# Minibinder variants against a bacterial DUF1569 domain-containing protein

Target, a DUF1569 domain-containing protein: MKSLFDPEAHREIKSRLKQLRADDKPAWGRMSAGQMVWHCQFPLKIAIKNKDVRMRTNPLLLWFFKKSLYNDRLWRKNLPTAPGAKATEPRDFDAEFPVLIDLVDACHALKDRKVWNPHPMFGELTPEQWGKMQYKHLDHHLRQFGK

Starting binder: SDDFDFDFDSEEDRQRLIKELQKGVKEFKKEVDNLDKDDLDELDIFMFMAEMLMESVDYFSDVLGPHAKEISEAFLEMKDELEEEYDKTEKRMN

This is the structural model for those sequences.
């Protein structure tokens, strides 16, 4: 798995992101492009803020999540959706896209950070594991949108 | 530690996984109910976690059988609740 801390992976991710358009449609799922660029900000913010968040997660849930993320398999398509769920507030692609780009750059700049607090979901990770996780998440959603 | 070892060819182990996941859903809901709804950082973390757990249920859907939909919908409902709280808090801060 590539790492977002690698210069070539950083350039690749930004190049792929810059191909997005506000009216792009996902190959699977129901996300709009605006919702996707808003959603992709969350894991980057976790790394950048580096908060010492002591969330207690059930160990089985952590194991379950790690099995789905750390192997090289792609996440499955056609995720279940709840009928009658409340409408998610629409996200403005033009407002959110530059925020995502800035967060990708800020996250890449973390490659030399000396003190990493545990990930709230994964616990202690090496800097390389942090970078690989960030690349995998962005790559997944970029492929979702054909980029 | 991450040393859970389920034999998915074993019906006993599949049922044990299902029961533990159902317990985990209830525990996660308690964490969601106890969140500081004014802390956007915690809301971000829990929204991402709920989404990833929902996707993880799909990865194991063959093992979980009919329970996969029930468990996935529970995480989806919590994700939607958290997004609504995020929108409310974000608007107050504007």
């Amino acid at each position: 798995m590539k790492s977002l801390f690698d210069p070539e992976a950083h350039r690749e991710i930004k190049s792929r992101l810059k191909q997005l358009r506000a009216d792009d449609k996902p190959a699977w799922g129901r996300m709009s492009a605006g919702q996707m660029v808003w959603h992709c900000q969350f894991p980057l913010k976790i790394a950048i803020k580096n908060k010492d968040v002591r969330m207690r997660t059930n160990p089985l849930l952590l194991w379950f999540f790690k099995k789905s993320l750390y192997n090289d398999r792609l996440w499955r398509k056609n995720l279940p959706t709840a009928p009658g769920a409340k409408a998610t507030e629409p996200r403005d692609f033009d407002a959110e896209f530059p925020v995502l780009i800035d967060l990708v750059d800020a996250c890449h700049a973390l490659k030399d950070r000396k003190v990493w607090n545990p990930h709230p979901m994964f616990g202690e990770l090496t800097p390389e594991q942090w970078g690989k996780m960030q690349y995998k998440h962005l790559d997944h959603h970029l492929r979702q949108f054909g980029k | 530690s991450d040393d859970f070892d389920f034999d998915f060819d074993s019906e006993e182990d599949r049922q044990r996984l299902i029961k533990e996941l159902q317990k985990g859903v209830k525990e996660f809901k308690k964490e969601v109910d106890n969140l500081d709804k004014d802390d956007l950082d915690e809301l971000d973390i829990f929204m991402f976690m709920a989404e990833m757990l929902m996707e993880s249920v799909d990865y194991f859907s063959d093992v979980l059988g009919p329970h996969a939909k029930e468990i996935s919908e529970a995480f989806l409902e919590m994700k939607d609740e958290l997004e609504e709280e995020y929108d409310k808090t974000e608007k107050r801060m504007n």

All structures and binding outcomes here are computed predictions, untested by experiment.

## Step 1: p.Phe48Asn

The complex formed by the target and the binder bearing p.Phe48Asn is predicted to be looser than with the parent, the best design so far. In the parent, Phe48 on helix 2 rests against target Pro43, Met121 and His137. With asparagine, no reliable binding arrangement emerges, suggesting that a small polar amide cannot replace the ring on this largely nonpolar surface. The change is dropped.

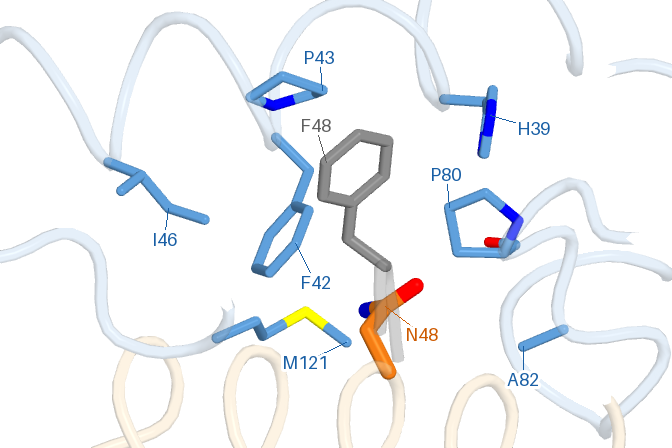
The p.Phe48Asn site, with the old side chain in gray, the new one in orange and target residues including Pro43 and Met121 in blue. Only one of the repeated predictions is pictured each time, with dashes for its possible hydrogen bonds; only those that persist from model to model count as bonds in the text.

## Step 2: p.Glu84Ser

Introduce p.Glu84Ser and the prediction is essentially no shift in binding. Neither glutamate nor serine at this helix 3 position stays in contact with the target, which probably explains why losing the charge matters little. The parent keeps Glu84.

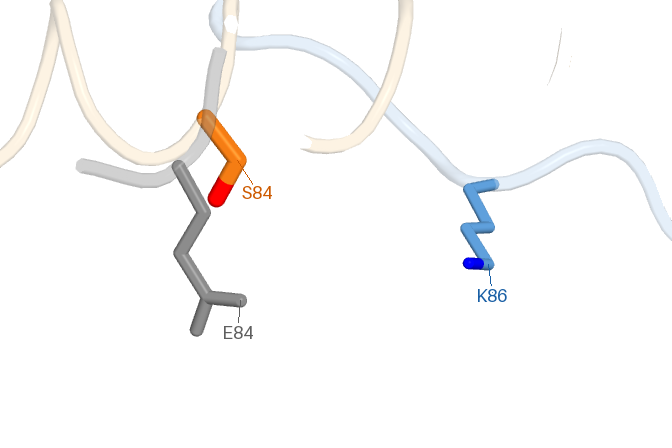
The p.Glu84Ser site with target Lys86.

## Step 3: p.Ser56Arg

Introducing p.Ser56Arg into the binder lowers its predicted affinity for the target. Ser56, on helix 2, lies against target Phe64 and hydrogen-bonds to target Ser68. The arginine variant cannot be placed with confidence, plausibly because a long, charged side chain does not fit where a small hydroxyl does. Ser56 stays.

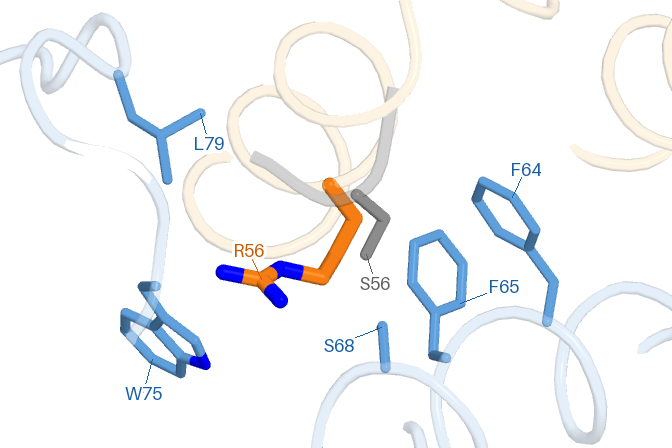
The p.Ser56Arg site with target Phe64, Phe65 and Ser68.

## Step 4: p.Leu21Arg

The p.Leu21Arg variant's modelled grip on the target is looser than before. Leu21 extends from helix 1 to target Leu60 and Phe64, matching one hydrophobic surface to another. Arginine leaves the complex poorly defined, and the cost of burying its charge there is a likely cause. The parent is unchanged.

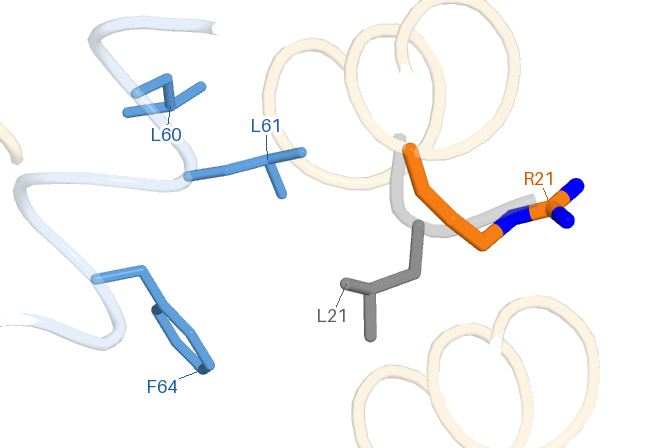
The p.Leu21Arg site with target Leu60, Leu61 and Phe64.

## Step 5: p.Ile45Thr

With p.Ile45Thr, the complex is predicted to be about as tight as with the parent. Ile45, on helix 2, touches target Ile46, Val53, Met55 and Pro120. The smaller threonine retains only Met55 and Pro120, while binder Asp58 picks up target Pro80. The full reach of isoleucine appears dispensable, but the change is not carried forward from this step.

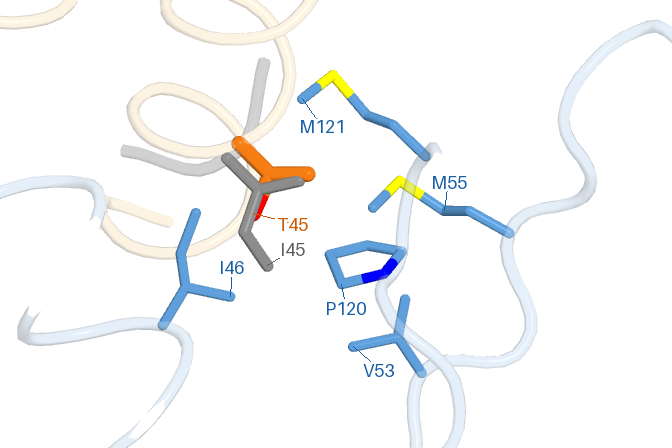
The p.Ile45Thr site with target Ile46, Val53, Met55 and Pro120.

## Step 6: p.Glu20Gln

Introduce p.Glu20Gln and computed binding stays about the same. Both side chains lean from helix 1 onto target Leu60. They are similar in size and shape, so this contact probably depends on their carbon stem more than on charge. Glu20 is retained.

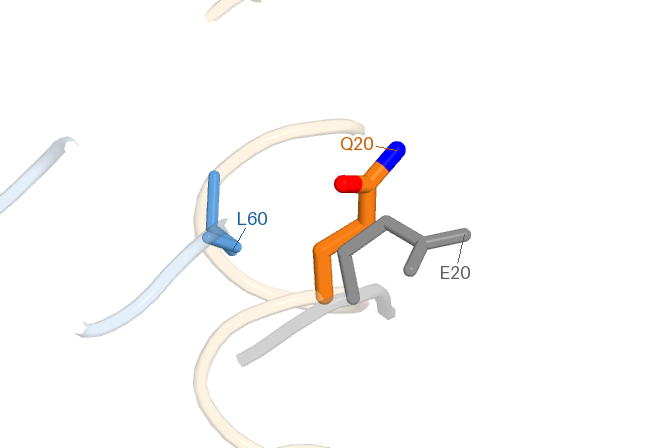
The p.Glu20Gln site with target Leu60.

## Step 7: p.Phe4Ile

Introducing p.Phe4Ile keeps the binder's predicted affinity roughly level. Phe4, in the N-terminal loop, contacts target Pro59, Leu60 and Trp63, with a backbone hydrogen bond to Trp63. Isoleucine only grazes that tryptophan, and binder Phe6 loses it too. Gains elsewhere may compensate: binder Glu31 forms a salt bridge with target Arg56, and binder Glu51 and Met52 reach target His137 and Phe122, respectively. Phe4 stays.

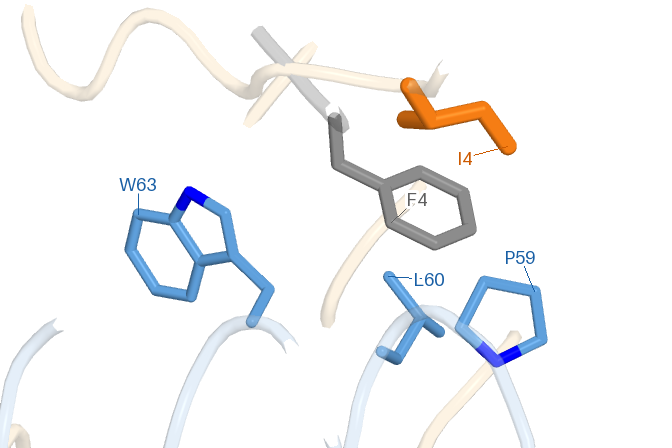
The p.Phe4Ile site with target Pro59, Leu60 and Trp63.

## Step 8: p.Met49Glu

The p.Met49Glu variant is expected to hold the target more loosely than the parent does. Met49, on helix 2, makes a nonpolar contact with target Met121. With glutamate there is no dependable model of the complex. A carboxylate would presumably have to shed water here with little in return. The change is dropped.

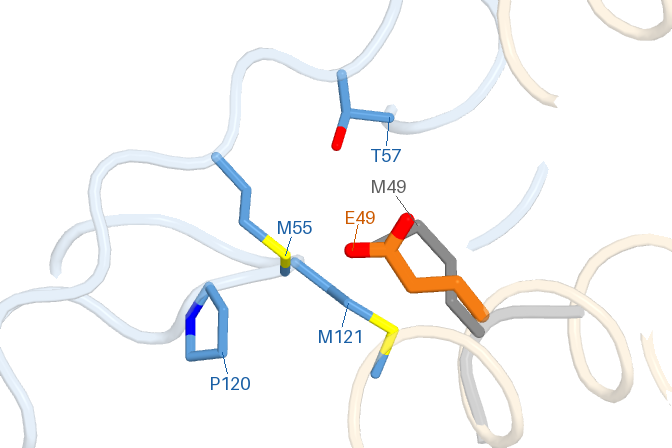
The p.Met49Glu variant laid onto the parent's pose, with target Met55, Thr57, Pro120 and Met121.

## Step 9: p.Ile45Trp

The binder bearing p.Ile45Trp forms a looser predicted complex than the parent. Isoleucine fits among target Ile46, Val53, Met55 and Pro120, whereas the tryptophan variant finds no convincing placement. Since the smaller threonine is tolerated, excess bulk is the likely problem. The parent is unchanged.

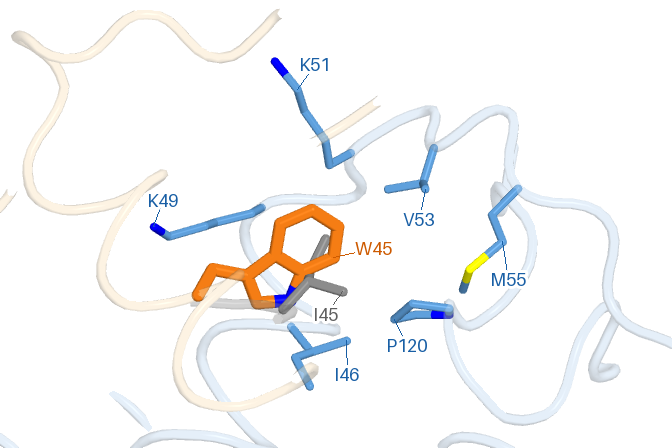
The p.Ile45Trp site with target Ile46, Val53, Met55 and Pro120.

## Step 10: p.Leu76Met

Introduce p.Leu76Met and the model gives no real shift in binding. Leu76, on helix 3, sits against target Thr81 and Ala82, while methionine meets target Arg30 instead. Binder Ile45 also gains target Met121, and binder Glu55 gains target His140. The exchange appears roughly even, and Leu76 stays.

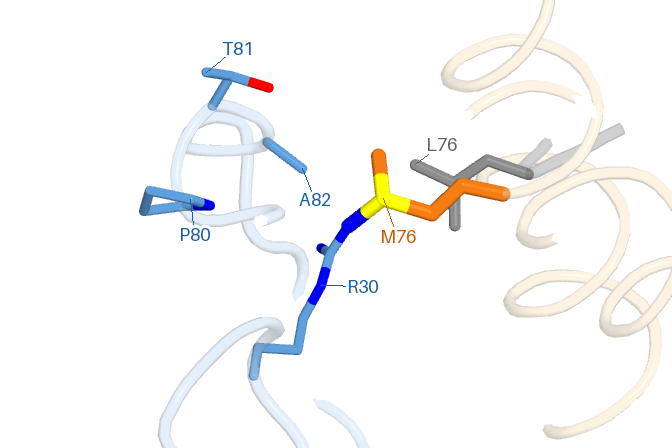
The p.Leu76Met site with target Arg30, Thr81 and Ala82.

## Step 11: p.Asp44Glu

Introducing p.Asp44Glu raises the binder's predicted affinity. Asp44, on helix 2, touches target Phe42. Glutamate preserves that contact and adds salt bridges to target Lys45 and Lys49, while binder Tyr86 also reaches target Phe42. The extra methylene probably brings the same negative charge within range of the lysines. This variant becomes the parent.

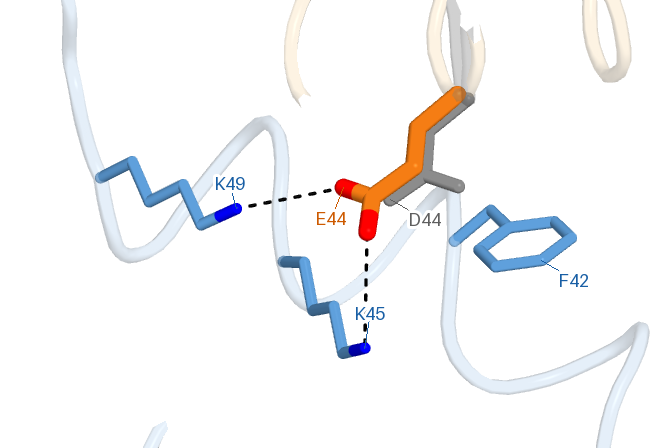
The p.Asp44Glu site with target Phe42, Lys45 and Lys49.

## Step 12: p.Phe4Val

The p.Phe4Val variant's computed grip is about the same as before. Valine gives up the ring's contacts with target Pro59, Leu60 and Trp63 and makes no lasting ones of its own. Elsewhere, binder Leu53 gains target Phe65, while other contacts lapse, including binder Phe60 with target Lys67. Together with the isoleucine result, this suggests that the loop position contributes little. The parent keeps Phe4.

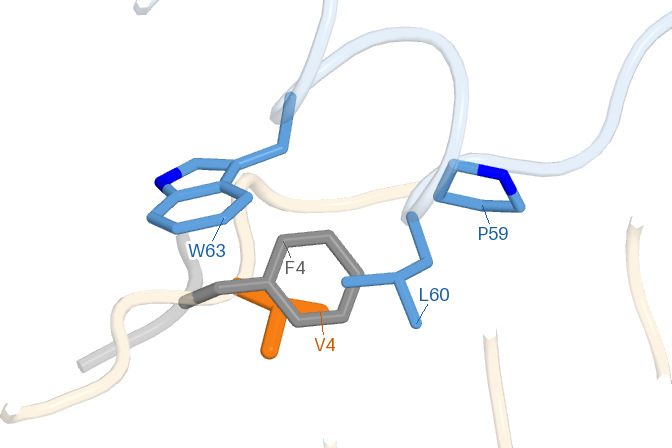
The p.Phe4Val site with target Pro59, Leu60 and Trp63.

## Step 13: p.Leu53Arg

The complex with the binder bearing p.Leu53Arg is predicted to be tighter than with the parent. Leu53, on helix 2, touches target Leu61, while arginine lies against target Phe65 and Met121. It forms no salt bridge, so its long aliphatic stem may be what helps.

The wider interface also shifts, and may share the credit. Binder Asp2 pairs with target Lys66, and binder Arg16 and Leu17 gain target Leu60 and Phe64, respectively. Binder Leu21, Glu27 and Ile45 lose target Leu60, Asn58 and Met55, in that order. Arg53 joins Glu44 in the parent.

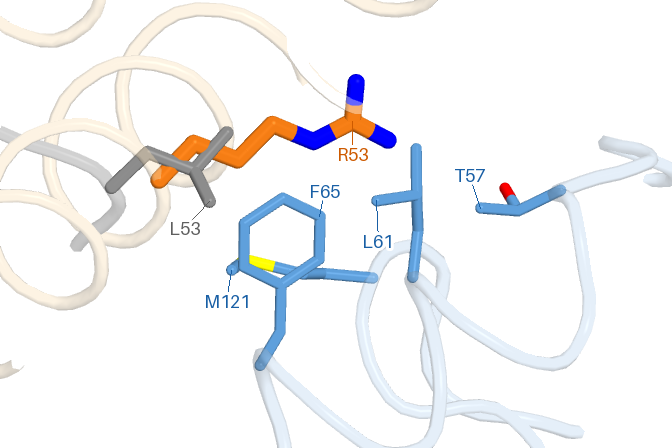
The p.Leu53Arg site with target Leu61, Phe65 and Met121.

## Step 14: p.Ile45Thr

Introduce p.Ile45Thr into the current parent and predicted binding improves. Threonine keeps isoleucine's contacts with target Ile46 and Pro120 but loses target Val53. Binder Met47 gains target Trp38, while the salt bridges from binder Asp2 to target Lys66 and binder Glu44 to target Lys49 disappear.

These contacts do not clearly explain the improvement. The same change is neutral in step 5, so its value seems to depend on Glu44, Arg53 or both. Thr45 is carried forward.

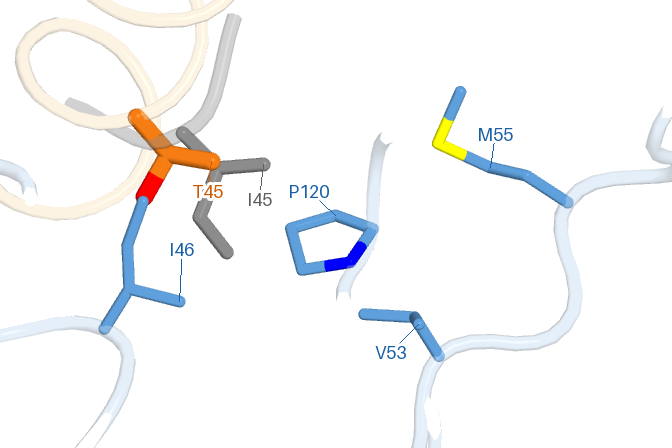
The p.Ile45Thr site with target Ile46, Val53, Met55 and Pro120.

## Step 15: p.Lys79Tyr

Introducing p.Lys79Tyr raises the binder's computed affinity. Lys79, on helix 3, only brushes target His39. Tyrosine hydrogen-bonds to that histidine and settles against both it and target Pro83, so a rigid ring tipped with a hydroxyl seems to suit the site better than a flexible cation. Binder Leu76 and Tyr86 also gain contacts, while binder Leu21 and Met49 lose some. Tyr79 enters the parent.

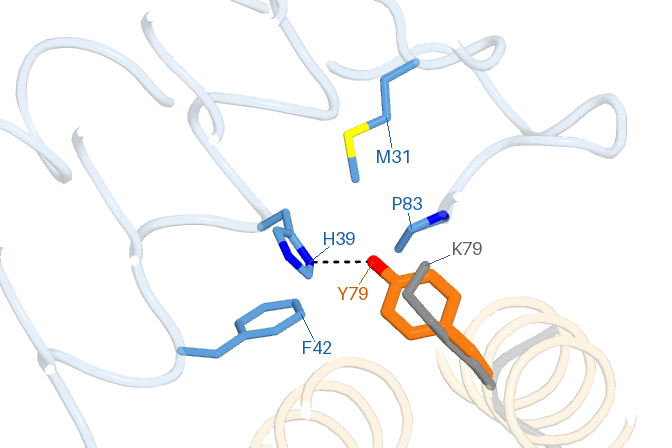
The p.Lys79Tyr site with target His39, Phe42 and Pro83.

## Step 16: p.Leu76Gln

The p.Leu76Gln variant's predicted grip is neither clearly tighter nor looser than before. Glutamine keeps leucine's contact with target Ala82 but not target Thr81. A salt bridge forms between binder Lys91 and target Glu89 as another lapses between binder Glu42 and target Lys51. With methionine also tolerated, the position appears permissive. Leu76 stays.

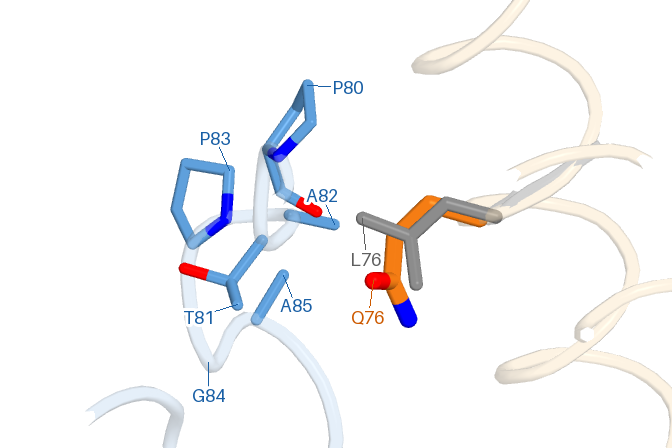
The p.Leu76Gln site with target Thr81, Ala82 and Pro83.

## Step 17: p.Glu31Arg

With p.Glu31Arg, the modelled complex is about as tight as with the parent. Glu31, on helix 1, has no persistent partner on the target, whereas arginine reaches target Met55. Other contacts come and go, with binder Asp41 replacing binder Glu42 in the salt bridge to target Lys51. The added contact brings no evident net benefit, and the change is set aside.

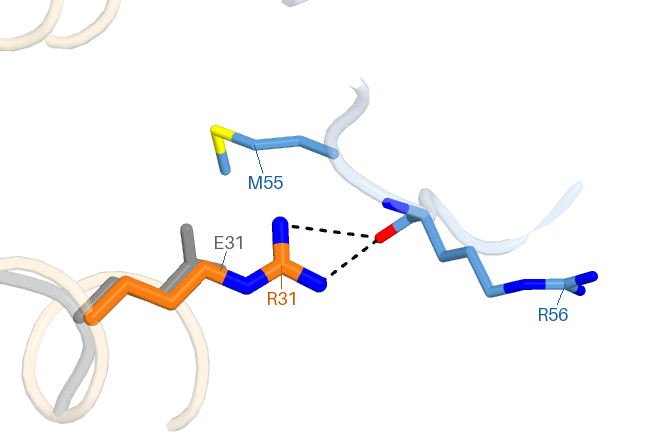
The p.Glu31Arg site with target Met55 and Arg56.

## The resulting design

The best design overall is the parent from step 15, p.Asp44Glu+p.Ile45Thr+p.Leu53Arg+p.Lys79Tyr. It is predicted to bind far better than the starting binder, and its interface is modelled with confidence.

Final binder: SDDFDFDFDSEEDRQRLIKELQKGVKEFKKEVDNLDKDDLDELETFMFMAEMRMESVDYFSDVLGPHAKEISEAFLEMYDELEEEYDKTEKRMN

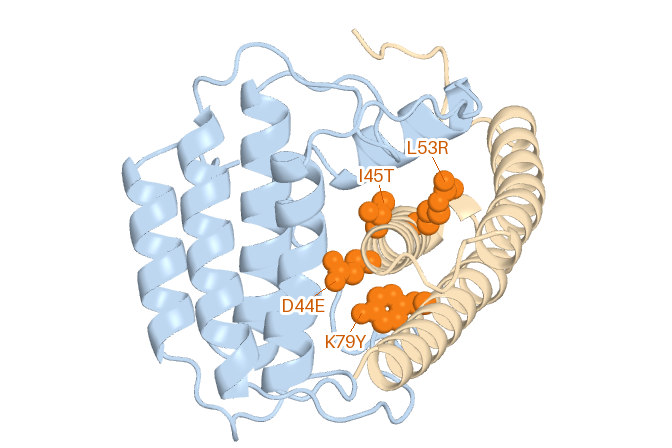
The whole final complex, with the target in pale blue, the binder in pale orange and the side chains that differ from the start as orange spheres.

## What this target wants from a binder

The predictions favor a largely nonpolar interface centered on binder helix 2. In the final design, aromatic Phe48 meets target Pro43, Ile46, His119 and His137, Met49 covers target Pro120 and Met121, and small Ser56 fits beside target Phe64 while hydrogen-bonding to target Ser68. From helix 1, hydrophobic Leu21 meets target Leu61 and Phe64.

Around this center, they favor an acid at binder position 44 long enough to reach target Lys45, arginine at 53 against target Phe65 and Met121, and tyrosine at 79 to engage target His39 and Pro83. Position 45 suits a compact side chain, with threonine preferred once Glu44 and Arg53 are present. Binder positions 4, 20, 31, 76 and 84 tolerate the changes tried.

The predictions argue against a small polar residue at binder position 48, a bulky one at 45 or 56, and charged replacements such as arginine at 21 or glutamate at 49.